Single replacements in a minibinder against a Methylobacteriaceae phage repressor

The binding site on this phage repressor protein posed a mixed chemical problem. An exposed strand edge offered backbone hydrogen bonds, but the hydrophobic side chains around it lay among several arginines, whose charges are costly to bury without a partner.

Target sequence: MAQSNLGPTELGRRIGVTKQDISRWAKGERKLPPAAAADLAPHLNTTAAALLLLPEEPAVARTVPVVSWVSAGRLRASHPVFESDILRYIDVTDLPAGDWLALEVDGDSMDRIAPPGSTIVLNRRESDLVDGRYYVFGNEQGEATFKRYRSNPDRLQPFSTNPDHETHYLQGEMMTVGRVRRVITNI

Starting minibinder, 93 residues: SLAAEVRDLLLANGVNFEQVPDPDAPKNPDEEDLMKMTIIVDFIDTDDPDEDYVQVIVGGFIFKFYTTVFHFSFLLELLQRLRHDYRERKRQQ

Predicted complex (target, then binder):
Amino acid sequence: MAQSNLGPTELGRRIGVTKQDISRWAKGERKLPPAAAADLAPHLNTTAAALLLLPEEPAVARTVPVVSWVSAGRLRASHPVFESDILRYIDVTDLPAGDWLALEVDGDSMDRIAPPGSTIVLNRRESDLVDGRYYVFGNEQGEATFKRYRSNPDRLQPFSTNPDHETHYLQGEMMTVGRVRRVITNI
Amino acid sequence: SLAAEVRDLLLANGVNFEQVPDPDAPKNPDEEDLMKMTIIVDFIDTDDPDEDYVQVIVGGFIFKFYTTVFHFSFLLELLQRLRHDYRERKRQQ
């Protein structure tokens, strides 16, 4: 929470948002919209510009569920992760706010960034596809795959020392589970 | 030190990187801690996607690789060879 004598309940009342919205913005769990920054600034004795320069997502240690590839294939952004989907938990340092999930790599189609035995950590809130970035995708059969996205044409590309893996060209049937942000490998 | 050996091996193989000390590394690592190789790779976005980079944390250092040149399986192979050679030297002493 920025420098203020007002609590989240009173701030929310004054600008027409919930106290949960105020709390999440103060903790960096959600991006502060420019309009909300303009509304908050007079009450906090600061400027909208100063508020918009604050970090949105402070990085902290987080407990991240590890799920199976079968479970991952059925999980999209906004779907809950049930206890029956969780194999175990890991502690991961320095993660910003997000909807974090982990999987263990058992194949070699991505071994140039994540060899077999690695743990990949993905954020389900990030579903926008950007050329050259890494994601987990699901299909209508509930099968999950970890690939490099490439555009023009849209395709899921292996990133492997093994040349036998084939590129999958997208025709709209794949759904993004999330963006892979971290690989953890113990050697 | 292990971090210096990693740097020298990467340079000998023509890998471009930036290196900084990991502020969270143990201050007084014992020999077993130095031989544990937990490698953490982060994919870091910037305001310009052409400036995105990969950050690798290992051996008490942070290595920054620009995404166009990063190849983790090559780095992993080098680190495994380095750990093997280090253990061999210590066993013979």

In the starting design, the binder's second strand and the following Phe43 paired with the target strand running from Arg181 to Ile187. Binder Asp42, Asp45 and Asp52 formed salt bridges with target arginines, while the binder's third helix lay against target Arg112, Ile113, Pro115 and Ile187. Each mutant was made from the best design so far, the incumbent, and compared with it. All structures and binding effects were computed, and confirming them would take experiments.

(1) H71N replaced a histidine in the binder's third helix that hydrogen-bonded to target Arg112 and rested against it. The mutant ranked level with the incumbent. Asn71 only grazed target Arg112 and Thr161, suggesting that the histidine's contacts contributed little.

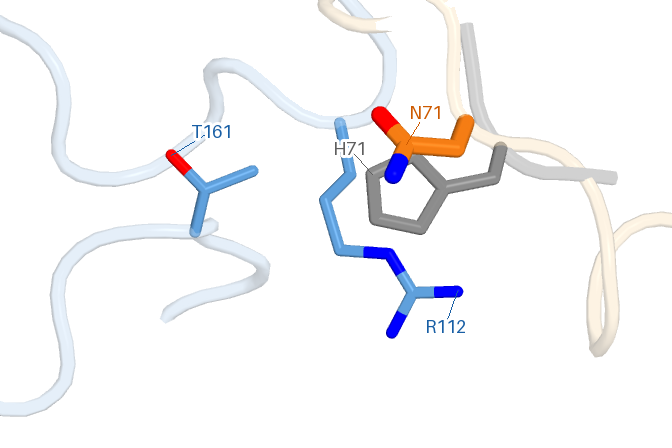
H71N beside target Arg112 and Thr161, with the old side chain gray, the new one orange and target residues blue. Only one of the repeated predictions is pictured each time, with dashes for its possible hydrogen bonds; only those that persist from model to model count as bonds in the text.

(2) H71Y put a larger ring in place of the same partner of target Arg112. Predicted affinity was essentially unchanged. Tyr71 lay against target Arg112 and Phe159 without the hydrogen bond, so that bond again appeared dispensable.

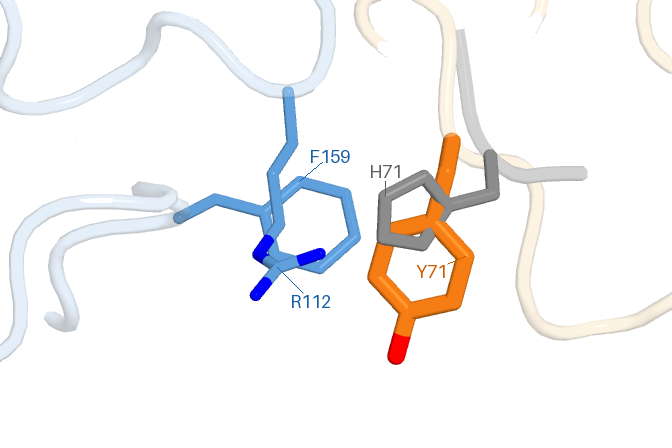
H71Y near target Arg112 and Phe159, with the old binder overlaid on the new pose.

(3) V41M lengthened a binder strand residue whose backbone paired with target Val183. The replacement was predicted to be harmless. Met41 kept the pairing and added packing against target Ile113 and Val183, a benefit perhaps offset by the loss of valine's preference for strands.

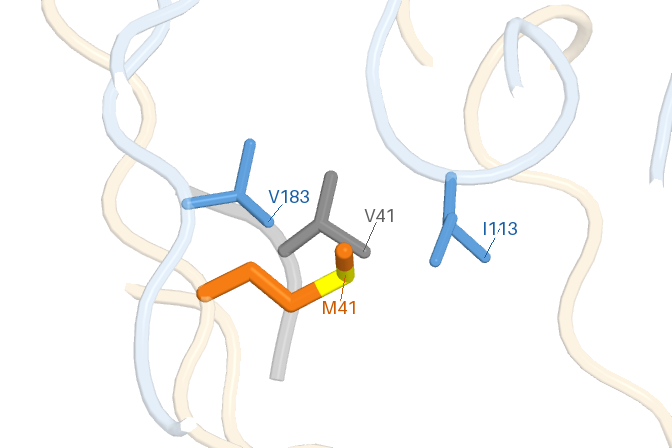
V41M with target Ile113 and Val183.

(4) M37L altered the binder residue that met target Ile187 through both backbone hydrogen bonding and packing. The predicted effect was neutral. Leu37 preserved both interactions, as might be expected of a similarly sized hydrophobic side chain.

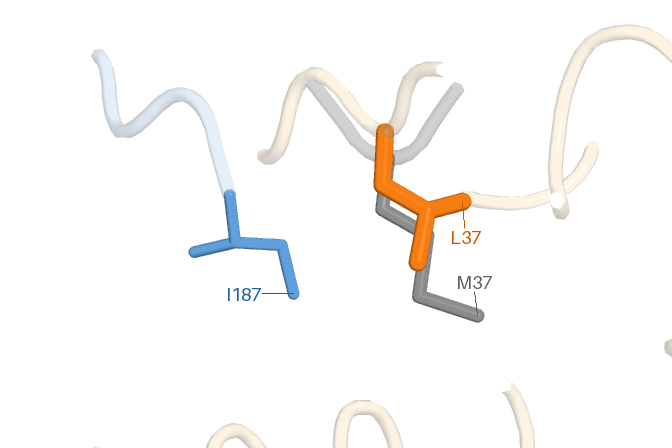
M37L at target Ile187, with the old binder superimposed.

(5) D42E extended the binder aspartate that leaned on target Arg182 and formed a salt bridge with it. The mutant ranked neither better nor worse. Glu42 retained both contacts, while binder Phe43 took over from Ile40 in packing against that arginine. The site apparently accommodated either length of acid.

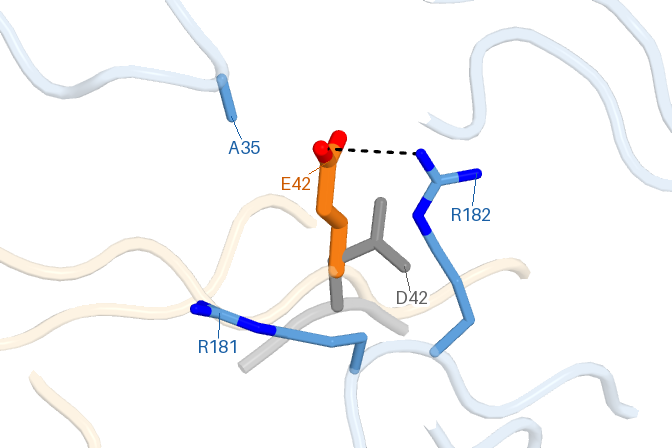
Overlay of D42E with target Ala35, Arg181 and Arg182.

(6) T46S removed a methyl group from a binder loop residue with no persistent target contact. No clear gain or loss was predicted. Ser46 only brushed target Arg133, and added packing elsewhere, including binder Leu79 against target Ile187, seemed to count for little.

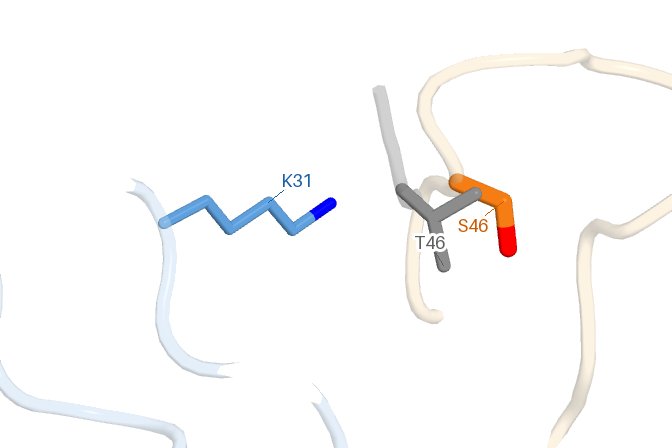
T46S and target Lys31, with the old binder laid over the new pose.

(7) S73D placed an acid in the binder's third helix, where serine had lightly touched target Asp111, Arg112 and Thr161. Predicted affinity held steady. Asp73 formed a salt bridge with Arg112 and packed against Thr161, but binder Leu76 lost its packing with target Pro115, which may have cancelled any benefit.

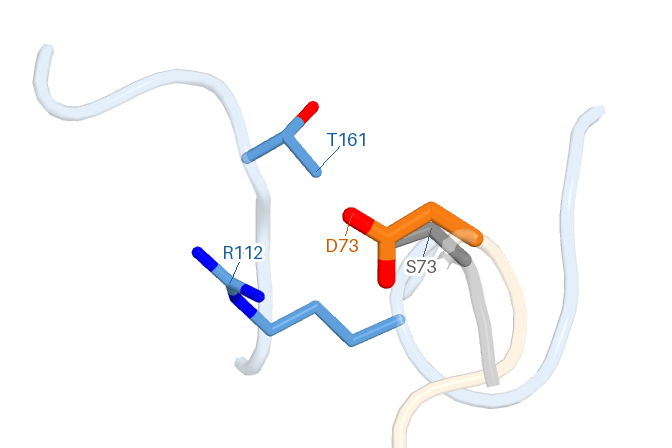
Overlay of S73D beside target Arg112 and Thr161.

(8) Q80Y replaced a binder helix glutamine that rested on target Ile187. The predicted effect was negligible, and the starting design remained the incumbent. Tyr80 covered the same isoleucine, now joined by binder Leu79, suggesting that more hydrophobic cover there offered little.

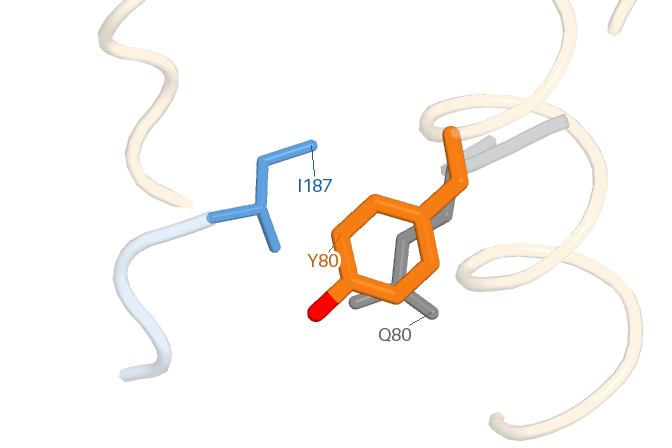
Q80Y at target Ile187, with the old binder superimposed.

(9) D30T removed the charge from a binder loop residue that had no lasting contact with the target. The result was a large predicted gain, and this mutant became the incumbent. Thr30 made no steady contact either, but the pose shifted and the strand pairing slid by two residues. Binder Ile39 now paired with target Ile187 and binder Val41 with target Thr185, while binder Met37 and Thr38 lost their contacts with the end of that strand. Altered loop shape or charge may have acted indirectly; the contacts did not explain the gain.

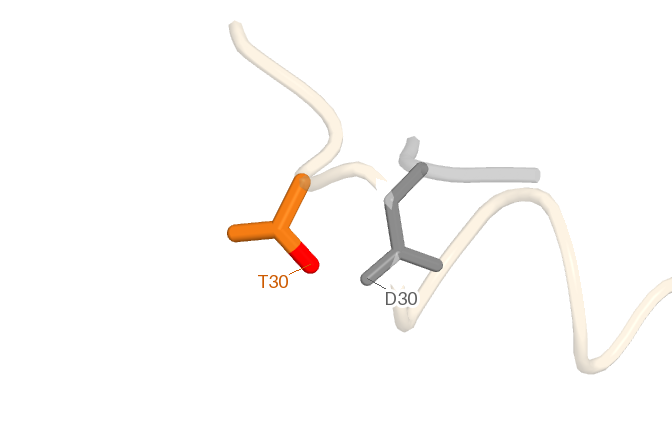
Overlay of D30T, with no target residue near enough to be drawn.

(10) D42P, made with Thr30 in place, replaced the binder strand's salt-bridge partner for target Arg182. The mutant ranked far worse and was set aside. Pro42 made only a backbone hydrogen bond to Arg182, and the strand slipped back to its starting alignment. Beyond removing the charge, proline lacks an amide hydrogen and restricts backbone angles, so it probably strained the strand.

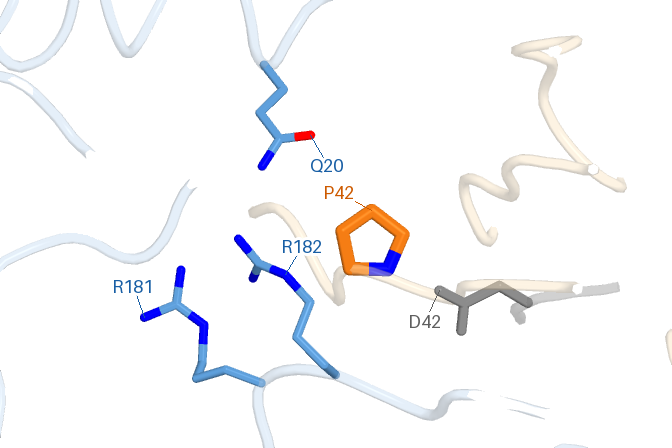
Overlay of D42P with target Gln20, Arg181 and Arg182.

(11) F74D exchanged a ring for an acid at a binder helix position with no stable target contact. It was predicted to be harmless. Asp74 also stayed clear of the target. Elsewhere, binder Val69 and Phe70 left target Phe159 and the binder's Asp42 salt bridge opened, while binder Phe43 and Leu79 gained packing against target Val183 and Ile187, respectively, possibly in compensation.

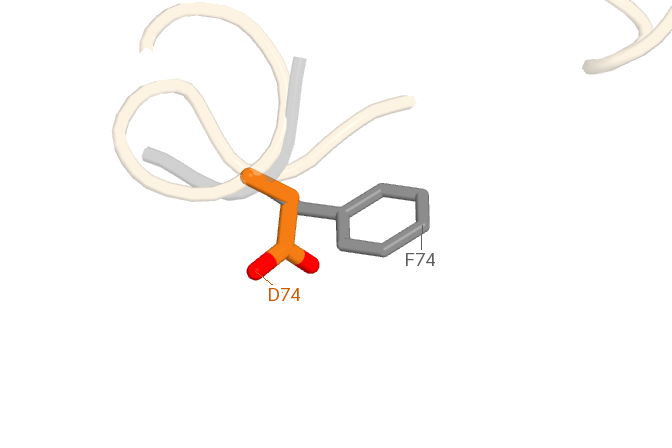
Overlay of D74 and the original phenylalanine for F74D, with no target residue close enough to show.

(12) Q80R introduced a positive charge where the binder's glutamine lay against target Ile187. Predicted affinity neither increased nor decreased appreciably. Arg80 maintained that packing, presumably through its hydrocarbon stem, and the surrounding contacts rearranged as they had with F74D.

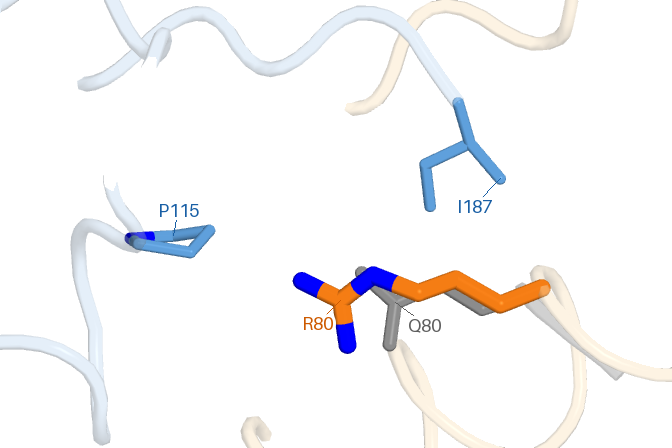
Q80R near target Pro115 and Ile187, with the old binder overlaid.

(13) D42Q neutralized the binder acid paired with target Arg182. This mutant ranked alongside the incumbent. Gln42 hydrogen-bonded to Arg182 and reached target Ile184; binder Phe43 gained packing with target Tyr134 and Val183, while binder Val69 and Phe70 left target Phe159. Loss of charge alone therefore seemed unlikely to explain the proline result.

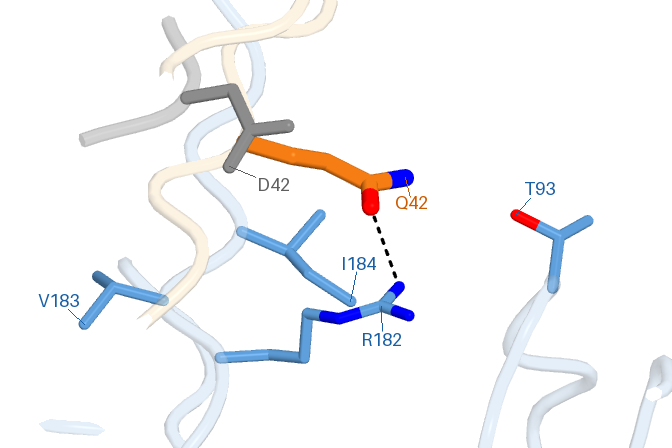
D42Q among target Thr93, Arg182, Val183 and Ile184.

(14) Q80F made the binder's helical neighbor of target Ile187 fully hydrophobic. The ranking hardly moved. Phe80 spread across target Pro115, Thr185 and Ile187, yet the position appeared indifferent to this wider footprint, with all four side chains tried there able to reach the isoleucine.

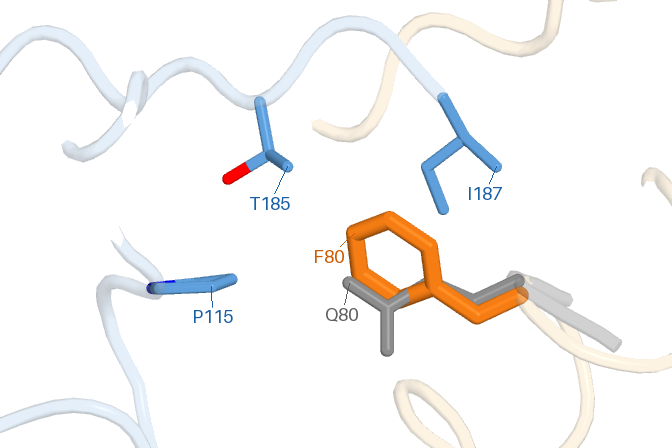
Q80F with target Pro115, Thr185 and Ile187.

(15) D47T replaced a binder loop aspartate that formed a salt bridge with target Arg181 but also sat near the like charge of target Glu126. The predicted effect was neutral. Thr47 hydrogen-bonded to Arg181, and binder Pro49 lost its packing against target Arg133. Removing an attraction and a repulsion together plausibly left the balance intact.

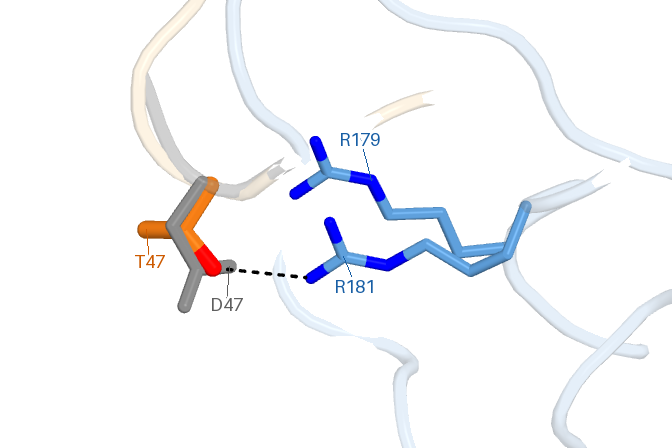
D47T beside target Arg179 and Arg181.

(16) D42F substituted an aromatic ring for the binder acid that bridged to target Arg182. Predicted affinity stayed much the same, leaving the D30T mutant as the incumbent. Phe42 settled against target Ile184 instead. With acid, amide and ring all tolerated, backbone geometry seemed to matter more here than side-chain chemistry.

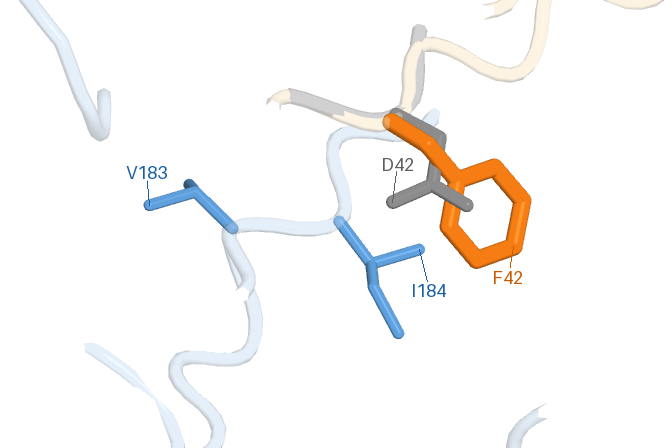
Overlay of D42F near target Val183 and Ile184.

(17) D52I replaced an aspartate in the binder's third strand that formed a salt bridge with target Arg133. Predicted affinity increased greatly, and the mutant, still carrying Thr30, became the incumbent. Ile52 made only glancing contact with target Ile113. The pose shifted back to the starting strand alignment, restoring the contacts of binder Met37 with target Ile187 and binder Thr38 with target Asn186. Because D42P had restored these too, alignment alone could not account for the gain. Isoleucine may have stabilized its own strand or spared the cost of holding a charge near hydrophobic surface.

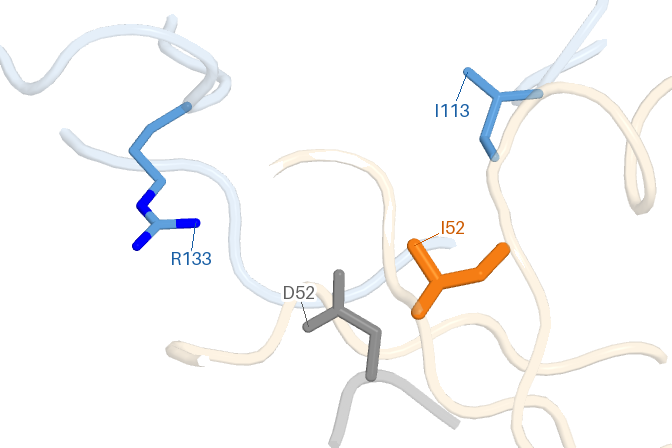
D52I with target Ile113 and Arg133.

(18) M35L changed a residue in the binder's second helix that just reached target Ile187. The mutant ranked about equally and was not retained. Leu35 remained similarly peripheral, probably explaining the tolerance, and the separation of binder Asp45 from target Glu126 brought no evident benefit.

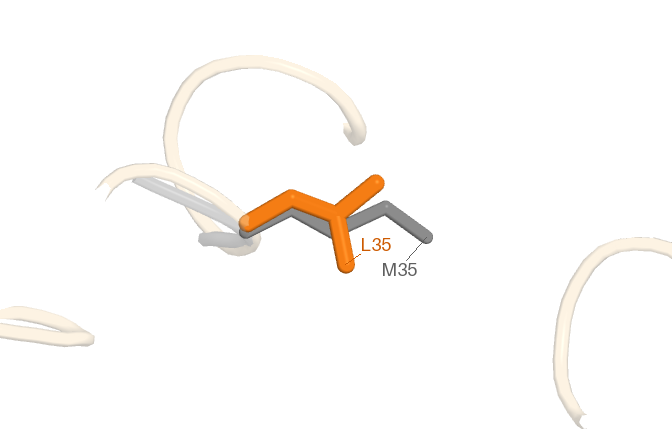
Overlay of M35L, with no target residue within drawing distance.

The best design overall carried D30T and D52I. It ranked far better than the start, and its interface was predicted with confidence.

Final sequence: SLAAEVRDLLLANGVNFEQVPDPDAPKNPTEEDLMKMTIIVDFIDTDDPDEIYVQVIVGGFIFKFYTTVFHFSFLLELLQRLRHDYRERKRQQ

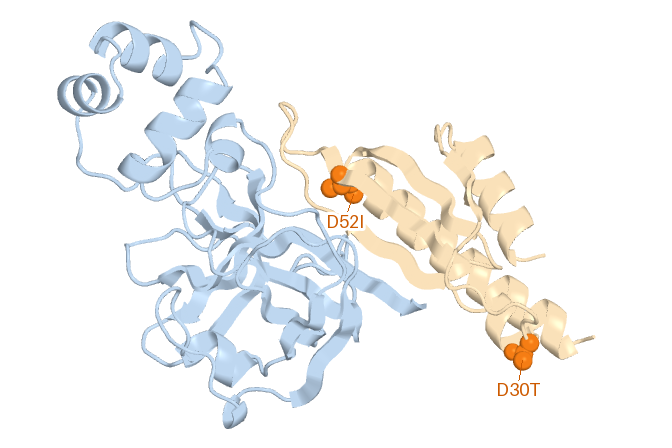
The final complex, with the target pale blue, the binder pale orange and the side chains changed by D30T and D52I as orange spheres.

The predictions favored a binder that paired its backbone with the target's strand edge, here through positions 37, 39, 41 and 43. Binder Phe43 placed a ring among target Ile113, Tyr134, Val180 and Val183, while binder Asp45 met target Arg133, Arg179 and Arg181, and binder Asp50 met target Arg148. On the binder's third helix, hydrophobic Val69, Phe70, Phe72 and Leu76 covered target Ile113, Pro115 and Phe159, and binder Arg83 hydrogen-bonded to the backbone of target Ile187. These loop and helix side chains were never varied, so their importance was inferred from contacts alone.

The rankings favored threonine over aspartate at binder position 30 and, in that background, isoleucine over aspartate at 52, both probably for indirect reasons. Positions 37 and 41 accepted the alternative hydrophobic residues tried, and 42, 71 and 80 tolerated varied chemistry. Extra packing or a new salt bridge did not by itself yield a predicted gain, and the clearest thing to avoid was proline at position 42, within the pairing strand.